# Mutating a nanobody against a CoA-binding protein

The starting design is a nanobody that rests its CDR2, CDR3 and part of its framework against a largely helical surface of the target, a CoA-binding protein from the Bacteroidota/Chlorobiota group.

Starting design: DVQLVESGGGLVQPGGSLRLSCAASESISGILALAWYRQGPGEQRELVAVIYSSGSTNYADSVKGRFTISRDNAKNMVYLLMSNLRPEDTAVYYCNRFLDEPWGQGTQVTVSS

Target: MRTPKEILEQSRVIAVVGLSDQAWRDSYRIAAYMKLQGYTIYPVNPTIESALGIPSYPDVQSIPEQVDIVNVFRNPRYLMRVVDDAIAAGASSIWFQLGVVNPEAERRAEEAGIEVISDRCIAVDYRMYGLQDRNKKGNH

Predicted starting complex, target first:
Amino acid sequence: MRTPKEILEQSRVIAVVGLSDQAWRDSYRIAAYMKLQGYTIYPVNPTIESALGIPSYPDVQSIPEQVDIVNVFRNPRYLMRVVDDAIAAGASSIWFQLGVVNPEAERRAEEAGIEVISDRCIAVDYRMYGLQDRNKKGNH
Amino acid sequence: DVQLVESGGGLVQPGGSLRLSCAASESISGILALAWYRQGPGEQRELVAVIYSSGSTNYADSVKGRFTISRDNAKNMVYLLMSNLRPEDTAVYYCNRFLDEPWGQGTQVTVSS
Repeated sequence: MRTPKEILEQSRVIAVVGLSDQAWRDSYRIAAYMKLQGYTIYPVNPTIESALGIPSYPDVQSIPEQVDIVNVFRNPRYLMRVVDDAIAAGASSIWFQLGVVNPEAERRAEEAGIEVISDRCIAVDYRMYGLQDRNKKGNH
Repeated sequence: DVQLVESGGGLVQPGGSLRLSCAASESISGILALAWYRQGPGEQRELVAVIYSSGSTNYADSVKGRFTISRDNAKNMVYLLMSNLRPEDTAVYYCNRFLDEPWGQGTQVTVSS
């Protein structure tokens, strides 16, 4: 199993489930930050047309490329469905944000071979690992 | 709309301790993540410590075991207790909601050999 740092280092594509189109929302602010760091962001929210200038998808499996991280900002009661969608998409990992905790859903994802990070902020961890420095202090 | 004001910085010898304070203008109990950052001379602003509304914490590797972030929701305060300070901890320290702008004035910590 990869560490959270290795997952962030080796990933390119993030599906953000429950991404809001409202700029003041944590999901929007965090997804915007990750996009700025160079990740390809796919908003997944059937209730909106777009976020971050990117068209929104109704589910993870409708995304037209391999998803490395499913980043989840949904009420914990809906996480079994999110996990089933991630399995159907063949996603490599799921990253459940702060307060997004469902032990049964987490166990289901782990049993399917999906790497699980839970109750952590992806942007906080990215910065704590110093990964933003690889983009800013590298050779020109 | 909460304002956060840093204080408690100063000049300290290596190995010394300081406690930084961050006073909020209104209730912080609903703020999911509060953070201390620092910016040293010629460096980019670095996330140092985060405390979540749950009480859980996260620290940069460079300060792990030496710094402790805490929050007092009743007093609307966030603290950073810094111990075993090193010259490389010299920076302006900022308190803010995680990823928020704009920044306050910060509080200067200088660790002089």

Numbering runs sequentially along each chain, without an antibody scheme. The binder's CDR3 reaches target R29, I30 and Y33 on one side and A123, V124 and R127 on the other. CDR2 meets target L98, V124, D125 and M128, while the framework touches R127, M128 and K136. Every structure and outcome here is a computational prediction, with nothing measured in a lab.

Each variant is built from, and compared with, the best design so far, called the incumbent.

## L32Q

Problem: Binder L32, in CDR1, only grazes target D26. What happens with glutamine?

Solution: Predicted binding is improved, and L32Q is kept. Q32 brushes target D26 and L98, while binder R97 gains contact with target R29, and binder F98 with target I30. A polar side chain may suit this lightly engaged position.

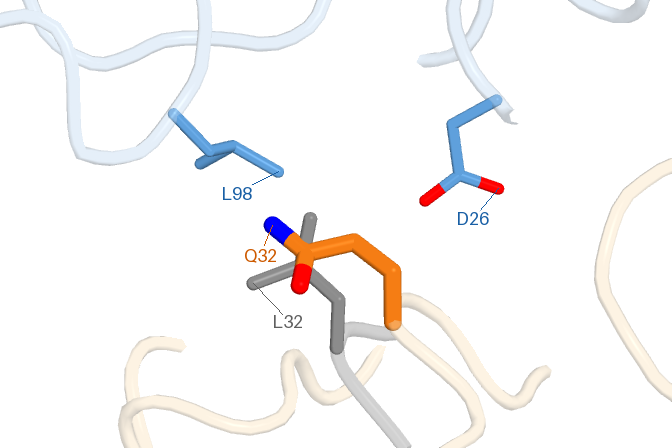
L32Q near target D26 and L98, with the old side chain gray, the new one orange and target residues blue. Only one of the repeated predictions is pictured each time, with dashes for its possible hydrogen bonds; some don't hold up in repeat predictions, and the text doesn't count them.

## L99Y

Problem: Binder L99, in CDR3, lies against target I30 and Y33. How does tyrosine fare?

Solution: The variant greatly underperforms in silico and is dropped. It cannot be placed reliably on the target, so no contacts explain the loss.

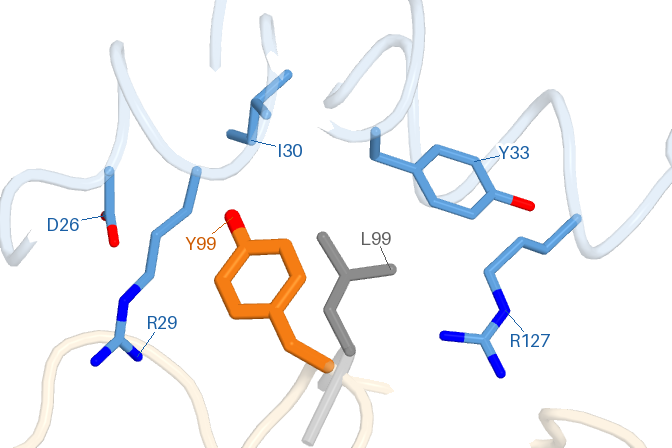
L99Y with target D26, R29, I30, Y33 and R127.

## N58D

Problem: Binder N58, in CDR2, hydrogen-bonds to target D125 and touches V124 and M128. What does a negative charge do here?

Solution: N58D is predicted to stabilize the complex and joins the incumbent. D58 trades those contacts for a salt bridge with target R120, and binder L47 gains contact with target R127. The charge pair probably outweighs what is lost.

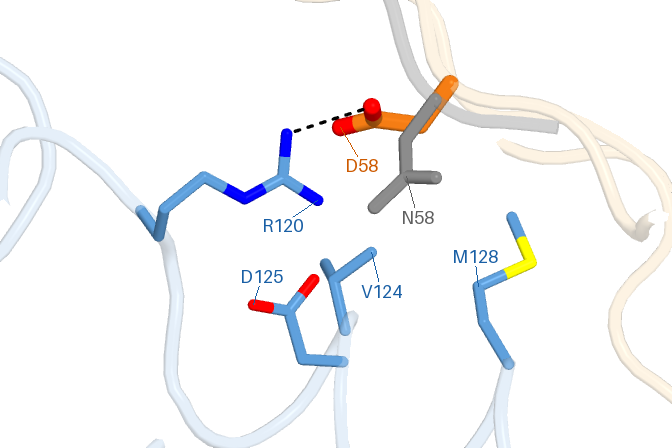
N58D with target R120, V124, D125 and M128.

## Q32V

Problem: Binder Q32 skims target D26 and L98. How does valine compare?

Solution: Predicted binding is reduced, so Q32 stays. V32 sits against target D26, offering only hydrocarbon to an acidic residue. With leucine also behind glutamine, a preference for polarity seems plausible.

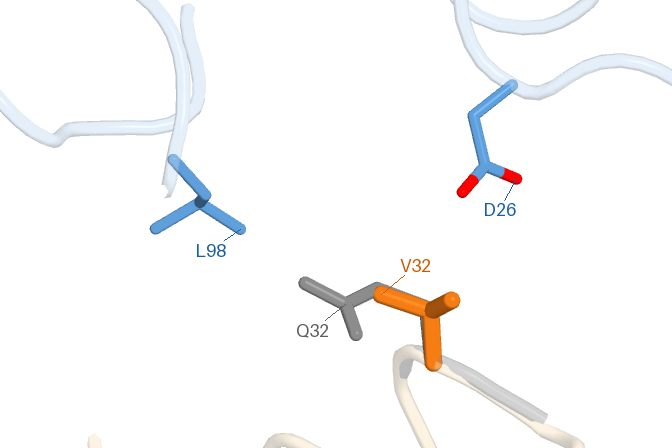
Q32V beside target D26 and L98.

## D58R

Problem: Binder D58 pairs with target R120. What follows from reversing its charge?

Solution: This variant is expected to be a weaker binder, and D58 remains. R58 forms a salt bridge with target D125 and touches V124 and M128, but lies near R120, where repulsion likely costs more than those contacts return.

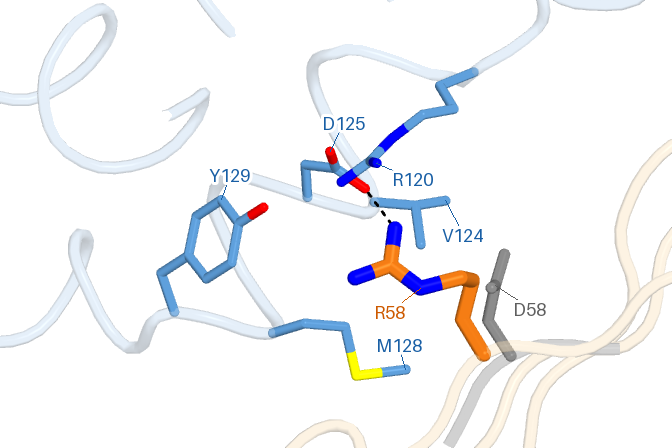
D58R with target R120, V124, D125, M128 and Y129.

## A33M

Problem: Binder A33, in CDR1, has no consistent contact with the target. What does the longer methionine change?

Solution: The variant outperforms in silico and becomes the incumbent. M33 reaches target L98 and C121, although binder Y52 loses contact with target V124. The flexible side chain probably covers nonpolar surface that alanine cannot reach.

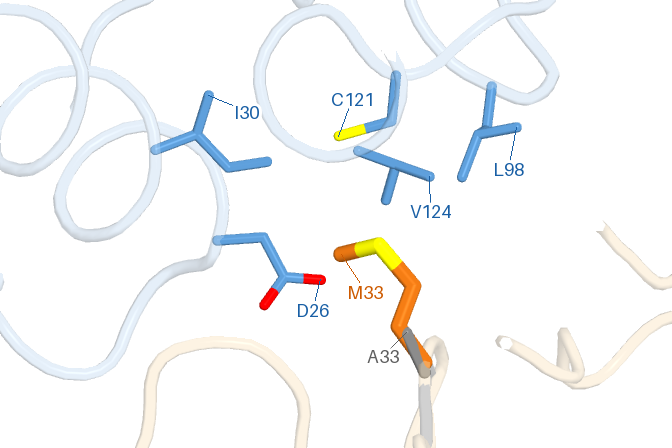
A33M with target D26, I30, L98, C121 and V124.

## D58L

Problem: Binder D58 bridges to target R120 but now also lies near the similarly charged D125. What if it becomes a neutral leucine?

Solution: D58L is predicted to destabilize the complex and is discarded. L58 touches target M128, the salt bridge disappears, and binder L99 loses target R29 and I30. Pairing with R120 appears worth the proximity to D125.

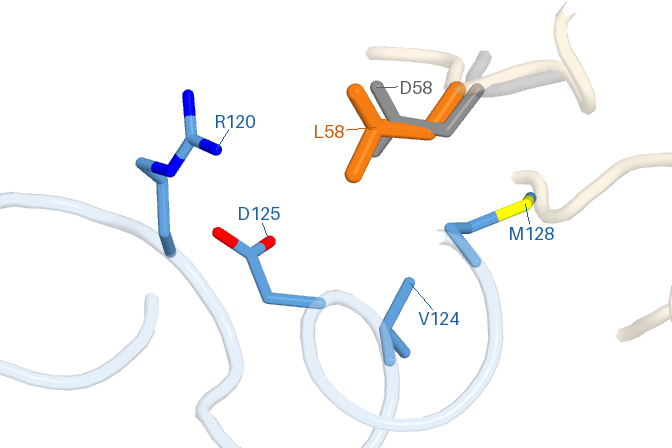
D58L among target R120, V124, D125 and M128.

## D100E

Problem: Binder D100, in CDR3, forms a salt bridge with target R29. What is the effect of a longer acid?

Solution: Predicted binding is essentially unchanged, so the incumbent keeps D100. E100 makes the same bridge, suggesting that either length can reach the flexible arginine.

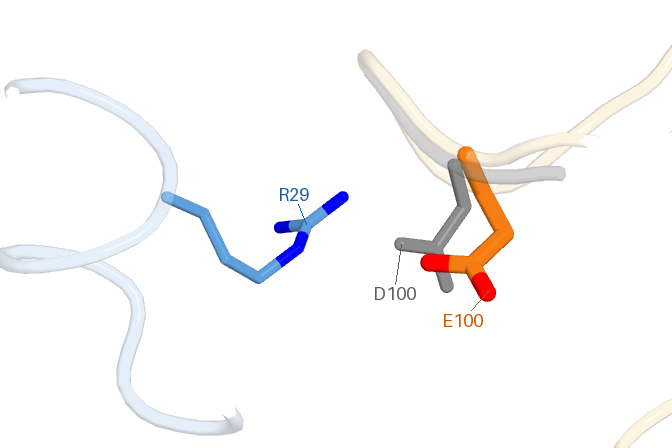
D100E beside target R29.

## L99Y in the M33 and D58 background

Problem: Binder L99 now touches target R29, I30 and Y33. How does tyrosine fare in this incumbent?

Solution: Predicted binding is sharply reduced, and L99 stays. Y99 contacts target Y33, A123 and R127 and hydrogen-bonds to the A123 backbone. However, binder R97 loses its salt bridge with target D26, and binder F98 its backbone hydrogen bond to target R29. The bulky ring may displace its CDR3 neighbours.

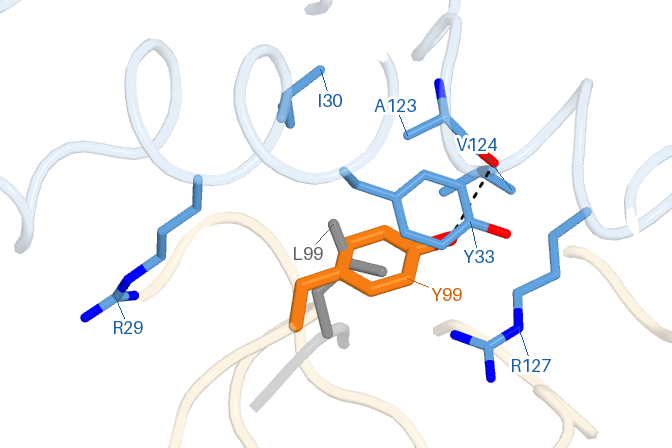
L99Y with target R29, I30, Y33, A123, V124 and R127.

## F98L

Problem: Binder F98, in CDR3, rests on target A123, V124 and R127, with a backbone hydrogen bond to R29. What does leucine do in its place?

Solution: The variant underperforms in silico and is set aside. Leucine keeps the hydrogen bond and target V124 but loses A123 and R127. Binder M33 gains target D26, binder L99 loses target R29, and binder D58 is no longer close to target D125. Leucine is probably too small to cover the ring's footprint.

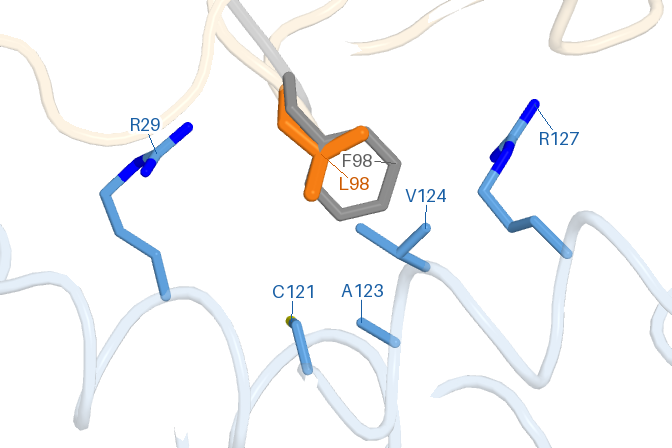
F98L with target R29, C121, A123, V124 and R127.

## F98Q

Problem: Binder F98 spans target A123, V124 and R127. How does a polar glutamine compare?

Solution: A much weaker binder is expected, so F98 is retained. No dependable binding arrangement emerges. Glutamine presumably gives up both the ring's breadth and the nonpolar character that leucine preserves.

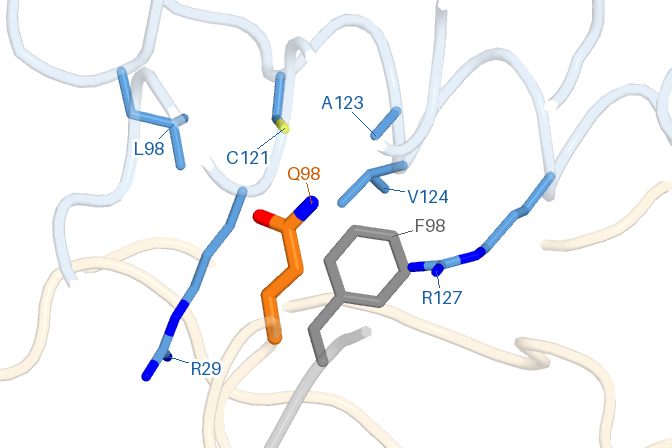
Binder mutation F98Q with target R29, L98, C121, A123, V124 and R127.

## L99F

Problem: Binder L99 contacts target R29, I30 and Y33. What about phenylalanine, a ring without tyrosine's hydroxyl?

Solution: L99F is predicted to destabilize the complex severely and is rejected. F99 keeps target R29 and I30 but loses Y33. As with tyrosine, the binder's R97 salt bridge and F98 backbone hydrogen bond vanish, pointing to the ring itself as the likely cause.

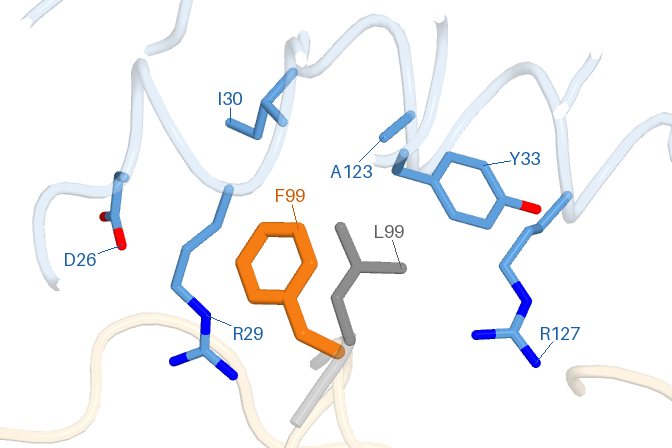
L99F with target D26, R29, I30, Y33, A123 and R127.

## V50E

Problem: Binder V50, in CDR2, meets target V124. What happens with glutamate?

Solution: Predicted binding is greatly reduced, and V50 stays. The variant's position on the target is uncertain, but burying a charge against valine would plausibly be costly.

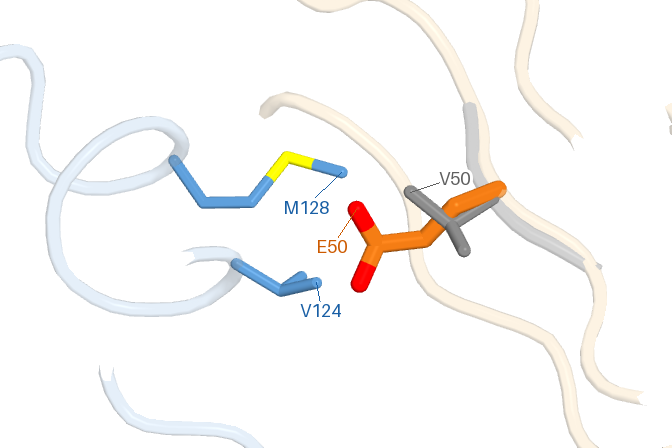
V50E, laid onto the earlier design's pose, with target V124 and M128.

## V50Y

Problem: How does a large, uncharged tyrosine do where binder V50 touches target V124?

Solution: It falls far behind the incumbent in silico and is dropped. There is no trustworthy complex to inspect, though the space may simply be too tight for a ring.

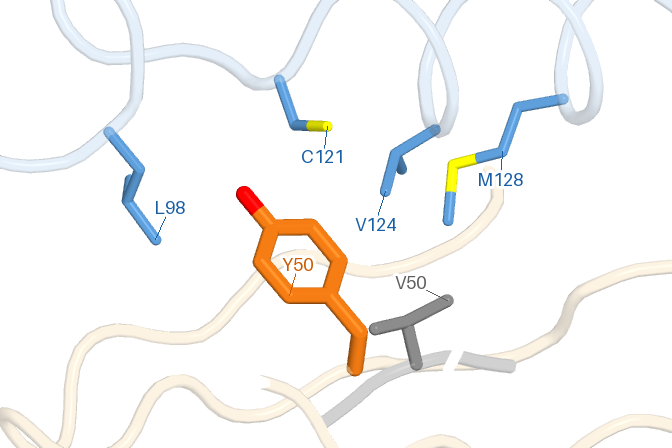
V50Y with target L98, C121, V124 and M128.

## M33P

Problem: Binder M33 leans on target L98 and C121. What does proline change?

Solution: The variant is expected to be a far weaker binder, so M33 remains. P33 merely grazes target L98. Binder L47 loses target R127, and binder F98 loses its hydrogen bond to target R29. Proline lacks methionine's reach and may also distort the backbone.

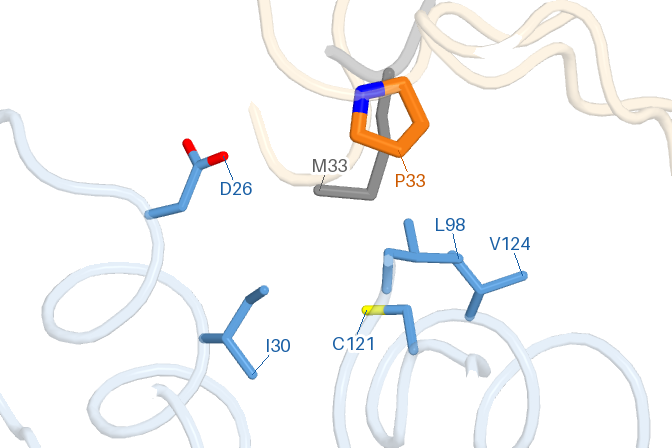
M33P with target D26, I30, L98, C121 and V124.

## What this target wants from a binder

The best design carries L32Q, A33M and N58D. Its interface is confidently modelled, and its predicted binding is greatly improved over the start.

Final design: DVQLVESGGGLVQPGGSLRLSCAASESISGIQMLAWYRQGPGEQRELVAVIYSSGSTDYADSVKGRFTISRDNAKNMVYLLMSNLRPEDTAVYYCNRFLDEPWGQGTQVTVSS

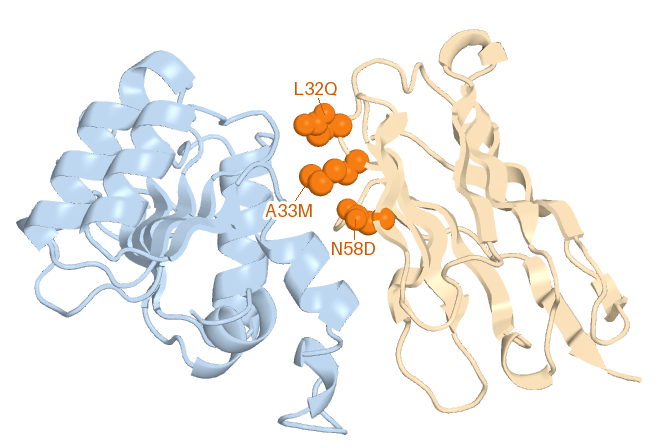
The final complex, with the target pale blue, the binder pale orange and the side chains that differ from the start as orange spheres.

In the binder's CDR3, the predictions favor phenylalanine at 98 across target A123, V124 and R127, and leucine at 99 against target R29, I30 and Y33. Salt bridges flank them: binder R97, itself never mutated, pairs with target D26, and either acid at 100 pairs with target R29.

In CDR1 and CDR2, they favor polar glutamine at 32, a long nonpolar methionine at 33 reaching target L98 and C121, compact valine at 50 against target V124, and aspartate at 58 facing target R120.

The predictions argue against aromatic rings at binder position 99, smaller or polar residues at 98, glutamate or tyrosine at 50, proline at 33, aliphatic residues at 32, and removing or reversing the charge at 58. They also favor preserving binder F98's backbone hydrogen bond to target R29, whose loss accompanies several of the largest predicted setbacks.